# Tuning a nanobody against Cyclin Q

Target, Cyclin Q: MEAIGHDSCGRGDAARGSVGRPAPEARVHFRVTRFIMEAGVKLGMHSIPIATACTIYHKFFCEINVDAYDPYLVAMSSLYLAGKVEEQHLRTRDIINVSNRYFHPGSEPLELDAHFWALRDSIVQCELLVLRVLRFQVSFQHPHKIYTMDTEIP

Starting nanobody: QVQLVESGGGSVQAGGSLRLSCAASGYISSNSNMAWFRQAPGKGDERVAVIMRRDGSTNYADSVKGRFTISQDNAKNTVYLQMNSLKPEDTALYYCASYRLGPGLRLHTNWGQGTQVTVSS

The two are predicted to dock like this:
């Protein structure tokens, strides 16, 4: 029997173990996780905080239907929270500008106006929701610790 | 289109209180934030307080923490700003907004026209 890692959500095999294209929800999460990693790099985040952001995002959608919230809003909030958890604090201004450039390449930085405040509030309020959904359990085993042990036999 | 109408502004002496109301006409998504902003003469906009409709969580500007309280009555489609211990620097045009982040990071916003608050020393 080949060793198969369990989905952290306890979901079925549709996203793993199947030959062929992944389920539609899995394609969304693949794209959004790529965004988290690319935005995290542009924000100057190290690999551990980026991995924490991806974990936060994934765990949120284990509990919440992907149709309930814009996954990119959850992604930006996961980056913001991960920065706090991993002591690489991010400014919401920087998250917004990197994300805006991702969706609108070549755009100028957004002005700090009422519209910008509306975007900032959306991220901050979503962060509070993420914390509540995760029941404030946001301290994860470091991917660095896992990475340094990758030569061990399971 | 949703229209937001503020009321409850006026003049008050320093240390006094006012309660602002923002009534919405039409549908506002449960995923929306409702917020109060203010614009003082010669200054830019300041986000004073925000409440997320879905779960009631709130956030305040440092300048008003402990003095102002945002609340909502979803049955009446109305948000409130209770302003206590008012100071002359609280003098501003206060206006409400609703906003929701939609697909592709598109911001869907509605803004009220505002109600004047004047605080005399």

All structures and binding effects described here are computed rather than measured.

## 1. N31I

The N31I variant is expected to bind less tightly than the starting design, which remains the running best. The swap replaces a polar amide in the binder's CDR1 loop with a branched hydrocarbon. Neither design can be placed reliably on the target, so contacts cannot explain the difference.

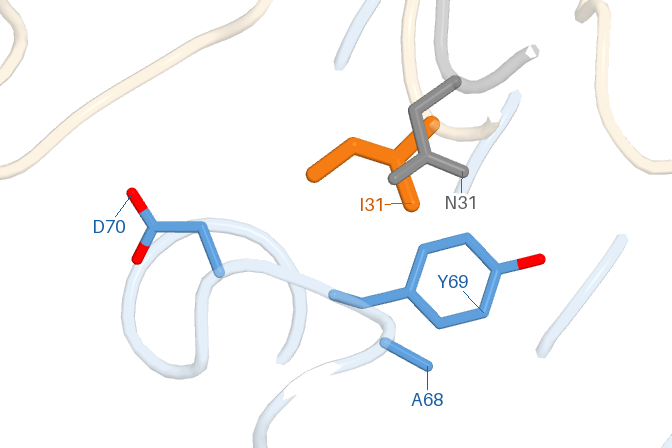
N31I, with the old side chain in gray, the new one in orange, and target Ala68, Tyr69 and Asp70 in blue. Each close-up shows one of several predicted models, with close polar atoms joined by dashes; the text counts only contacts that most of the models share.

## 2. T109S

Grafting T109S onto the running best leaves its predicted grip about the same. Serine keeps threonine's hydroxyl but lacks its methyl group, and from this CDR3 position it only grazes target His115. The swap is not kept.

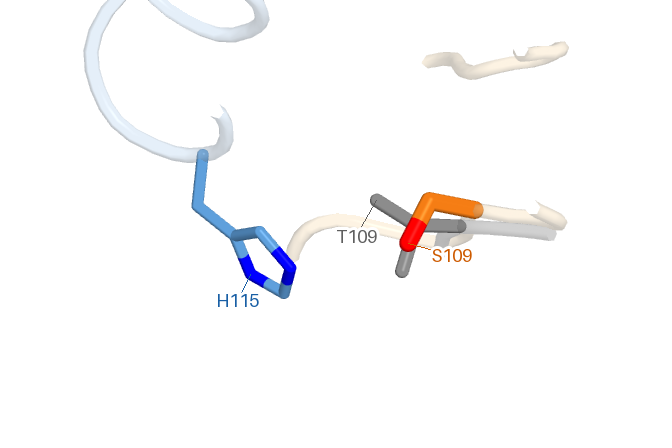
T109S beside target His115.

## 3. L105Y

Carrying L105Y, the binder is predicted to bind better, and it becomes the running best. Where the starting design has no dependable placement, the new CDR3 tyrosine rests against target Met76, Ser99, Asn100, Phe103 and His104. This patch mixes nonpolar and polar groups, which plausibly suits an aromatic ring tipped with a hydroxyl.

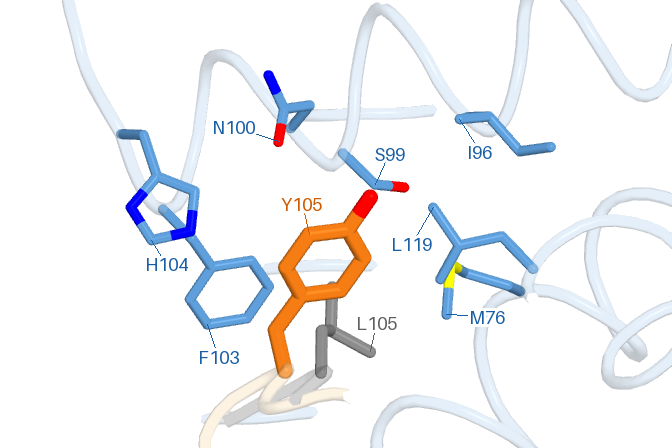
L105Y among target Met76, Ser99, Asn100, Phe103 and His104.

## 4. Y99T

The Y99T variant is expected to bind far less tightly than the running best. Binder Tyr99, in CDR3, lies against target Ala118 and Asp121 and hydrogen-bonds to the aspartate. With threonine, no clear binding mode emerges. Its hydroxyl probably sits too near the backbone to reach the same partner.

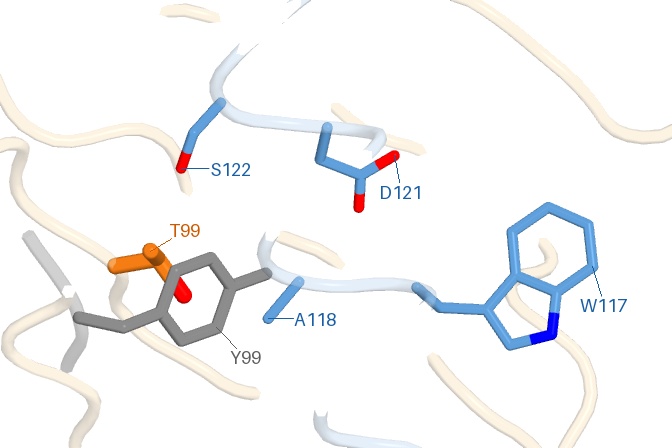
Y99T with target Trp117, Ala118, Asp121 and Ser122.

## 5. G104D

Grafting G104D onto the running best greatly loosens its predicted grip. The CDR3 glycine only brushes target Asp70, Tyr72 and Phe103, yet replacing it leaves the binder's placement uncertain. The loop may need glycine's backbone freedom, or target Asp70 may repel the added negative charge.

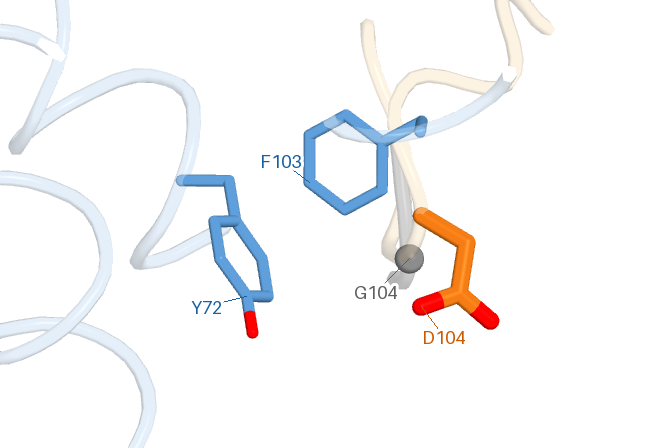
G104D near target Tyr72 and Phe103.

## 6. Y99R

Carrying Y99R, the binder is predicted to bind far worse than the running best. Arginine could in principle pair with target Asp121, the tyrosine's hydrogen-bond partner, but no reliable complex results. Together with Y99T, this suggests that the ring's shape matters as well as its polar tip.

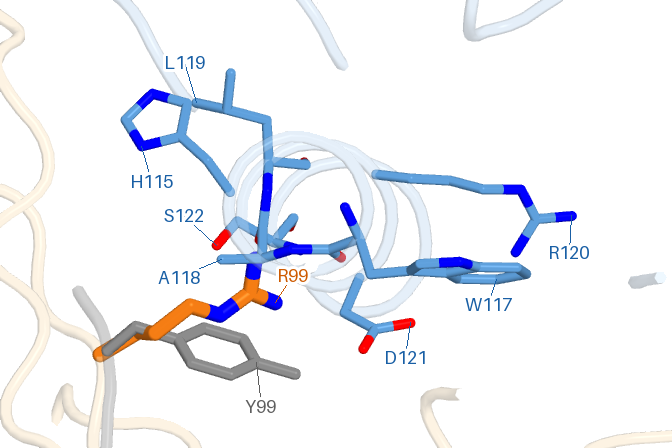
Y99R laid onto the earlier design's pose, near target Trp117, Ala118, Asp121 and Ser122.

## 7. N31Y

The N31Y variant is expected to bind less tightly than the running best. Binder Asn31 hydrogen-bonds to the backbone of target Ala68 and leans on Tyr69, whereas the variant has no trustworthy placement. Both isoleucine and tyrosine do worse here, so a compact amide seems to fit this target loop.

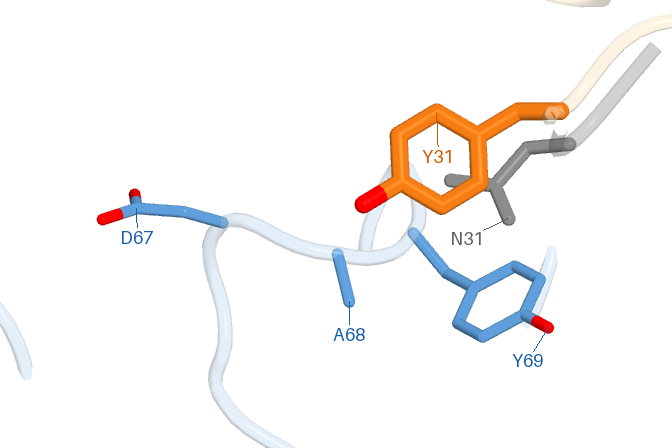
N31Y beside target Asp67, Ala68 and Tyr69.

## 8. G102L and L107Q

Grafting G102L and L107Q onto the running best sharply weakens its predicted grip. Before these CDR3 swaps, binder Gly102 skims target Asp70, while binder Leu107 nestles against target His115, Ala118 and Leu119. Afterward, the binding mode is unclear. Polar glutamine may suit that largely nonpolar patch poorly, but this variant cannot separate the two effects.

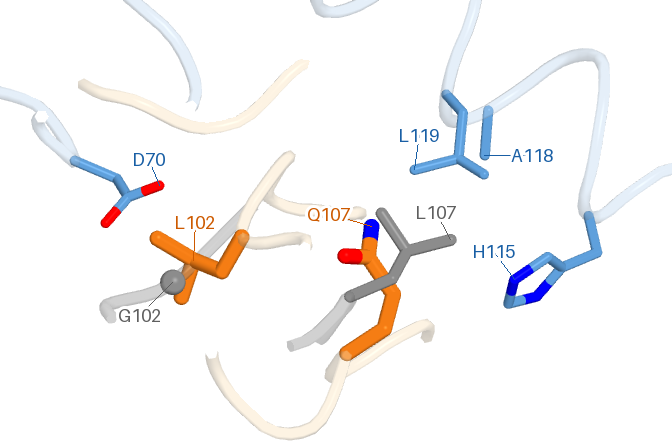
G102L and L107Q laid onto the earlier design's pose, with target Asp70, His115, Ala118 and Leu119.

## 9. N59I and G102F

Carrying N59I and G102F, the binder is predicted to bind far worse than the running best. The original residues make only glancing contact, Asn59 of CDR2 with target Gln125 and Gly102 with target Asp70. The variant cannot be positioned with confidence. Phenylalanine may crowd or reshape CDR3, though either swap could be responsible.

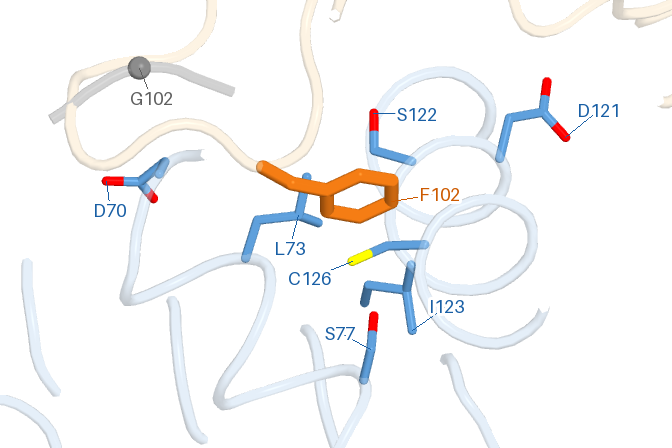
G102F laid onto the earlier design's pose, near target Asp70, Leu73, Ser77 and Ser122.

## 10. S57I and T109S

The variant with S57I and T109S is expected to bind far more tightly, and both swaps join L105Y in the new running best. In CDR2, binder Ser57 only just reaches target Gln125, Leu128 and Arg132. Isoleucine there presses against target Leu128, Leu129 and Arg132, and its backbone hydrogen-bonds to Gln125.

Nearby, binder Arg54 shifts its hydrogen bond from target Tyr69 to the backbone of Ala68. Binder Asp55 gains a hydrogen bond to target Tyr69 and contact with Leu129, while binder Leu101 loses its packing against target Leu73.

Binder position 109 makes no lasting contact before or after, and T109S alone changes little in the starting design. A larger hydrophobic side chain at 57 meeting the target's leucines is therefore the likelier explanation, although S57I is not tested alone.

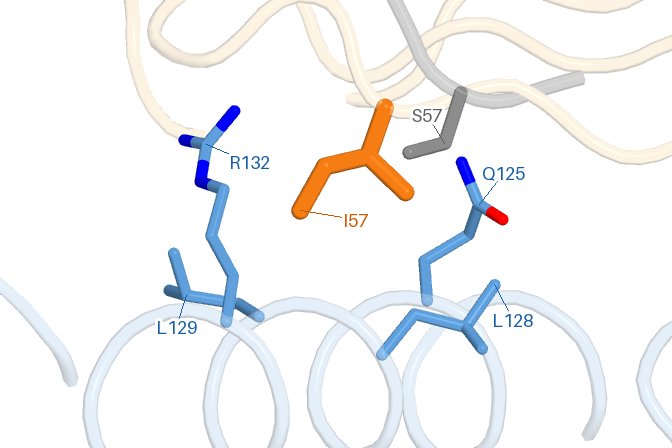
S57I with target Gln125, Leu128, Leu129 and Arg132.

## 11. G102L

Grafting G102L alone onto the running best loosens its predicted grip. Leucine, like glycine, merely grazes target Asp70, and the neighboring binder Leu101 loses its packing against target Leu119. The added bulk seems to disturb the loop without offering anything in return, which also fits variants 8 and 9.

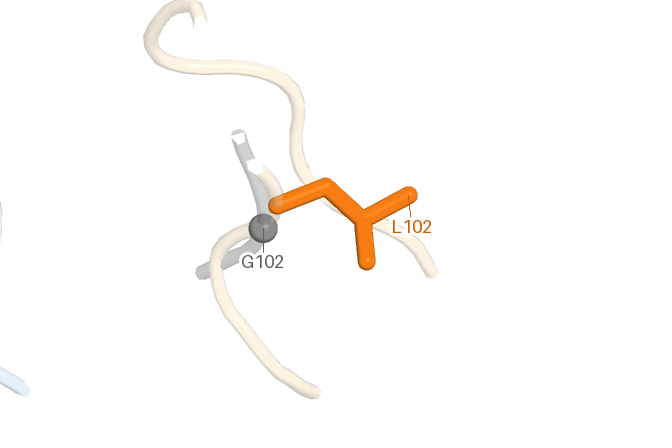
G102L, with no target residue close enough to be drawn.

## 12. L101G

Carrying L101G, the binder is predicted to bind far worse than the running best. Leu101 of CDR3 sits against target Leu119 and Ser122, and without its side chain the complex is no longer well defined. Glycine probably leaves a gap and may also make the loop too flexible.

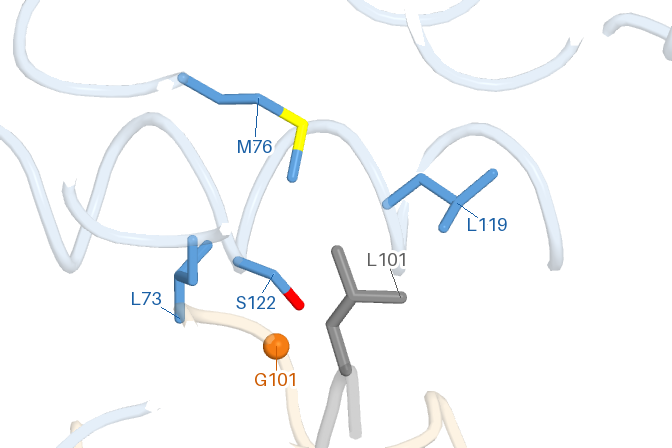
L101G laid onto the earlier design's pose, with target Leu73, Met76, Leu119 and Ser122.

## 13. L101R

The L101R variant is expected to bind far less tightly than the running best. Leucine's contacts with target Leu119 and Ser122 again give way to an uncertain placement. Arginine offers bulk but brings a charge that is costly to bury. Taken with L101G, this suggests that the site needs a nonpolar side chain.

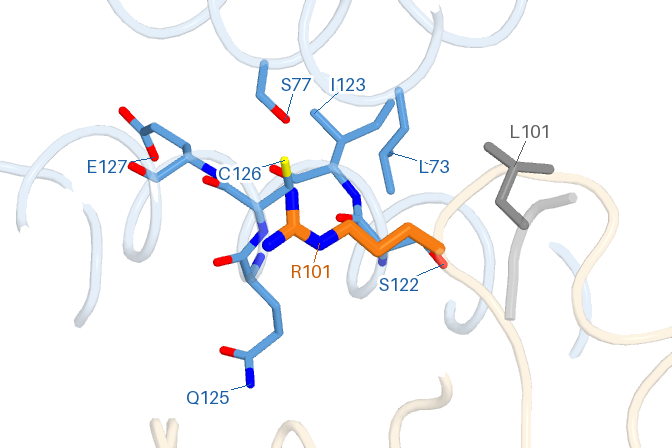
L101R laid onto the earlier design's pose, near target Leu73, Ser122, Ile123 and Cys126.

## 14. Y99W and Y105H

Grafting Y99W and Y105H onto the running best greatly weakens its predicted grip. Binder Tyr99 contacts target Ala118 and hydrogen-bonds to Asp121. Binder Tyr105 covers the patch around target Met76 and Phe103, hydrogen-bonds to the backbone of target Ile96, and uses its own backbone to bond to target His104.

The variant has no convincing placement. Both replacements are aromatic, but each changes the ring size and removes a hydroxyl, so either could account for the loss.

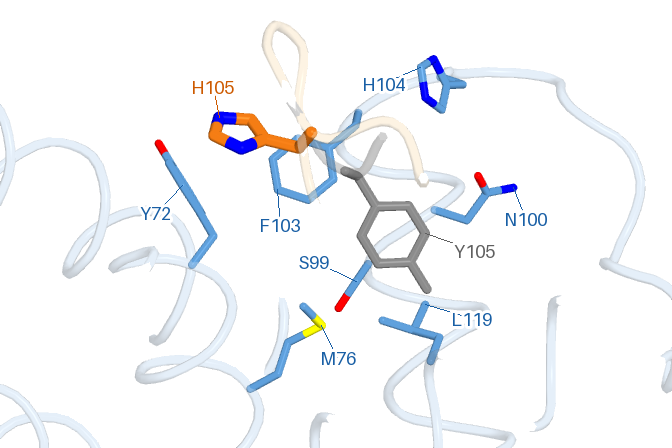
Y105H among target Met76, Ser99, Asn100, Phe103 and His104.

## 15. S29D

Carrying S29D, the binder is predicted to bind better, and it becomes the running best. Neither serine nor aspartate at this CDR1 position touches the target consistently, so the contacts do not explain the gain.

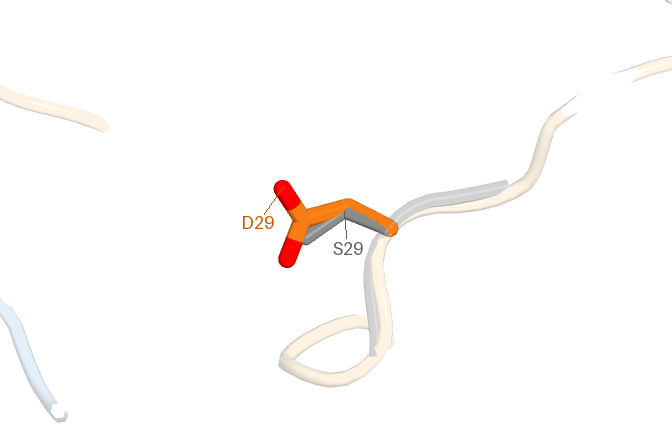
S29D, with no target residue close enough to be drawn.

## The final design

The best design overall carries S29D, S57I, L105Y and T109S. It is predicted to bind far better than the starting nanobody, and its interface is modelled with confidence.

Final sequence: QVQLVESGGGSVQAGGSLRLSCAASGYIDSNSNMAWFRQAPGKGDERVAVIMRRDGITNYADSVKGRFTISQDNAKNTVYLQMNSLKPEDTALYYCASYRLGPGYRLHSNWGQGTQVTVSS

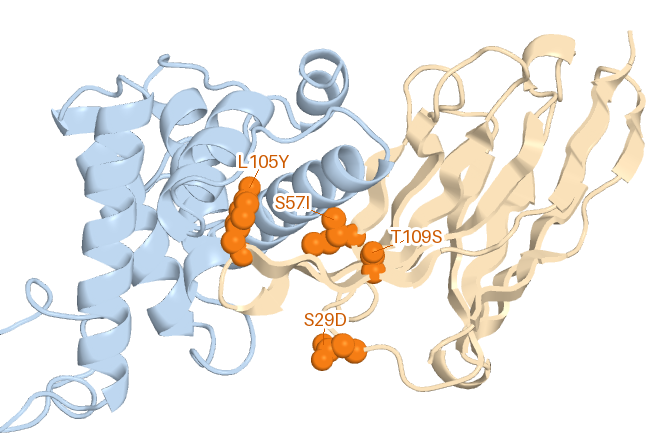
The final complex, with the target in pale blue, the binder in pale orange, and the side chains changed by S29D, S57I, L105Y and T109S as orange spheres.

## What Cyclin Q wants from a binder

The predictions favor a CDR3 that sets tyrosines and leucines against the target's helices. Binder Tyr99 and Tyr105 each combine ring packing with a hydrogen bond, to target Asp121 and the Ile96 backbone respectively. Binder Leu101 and Leu107 supply nonpolar surface around target Leu119, though position 107 is changed only alongside another swap.

Outside CDR3, they favor a compact amide at binder position 31, facing target Ala68 and Tyr69, and probably a hydrophobic side chain at 57, facing target Leu128 and Leu129. Aspartate at binder position 29 helps for reasons that remain unclear. The binder's framework also takes part, although no swap probes it: Phe37 meets target Ala114 and Trp117, and Arg47 forms a salt bridge with target Asp121.

The predictions argue against replacing the binder's glycines at 102 and 104, removing the side chain or adding charge at 101, or trading Tyr99 for a short or charged residue. Even a position that hardly touches the target may have little tolerance for change.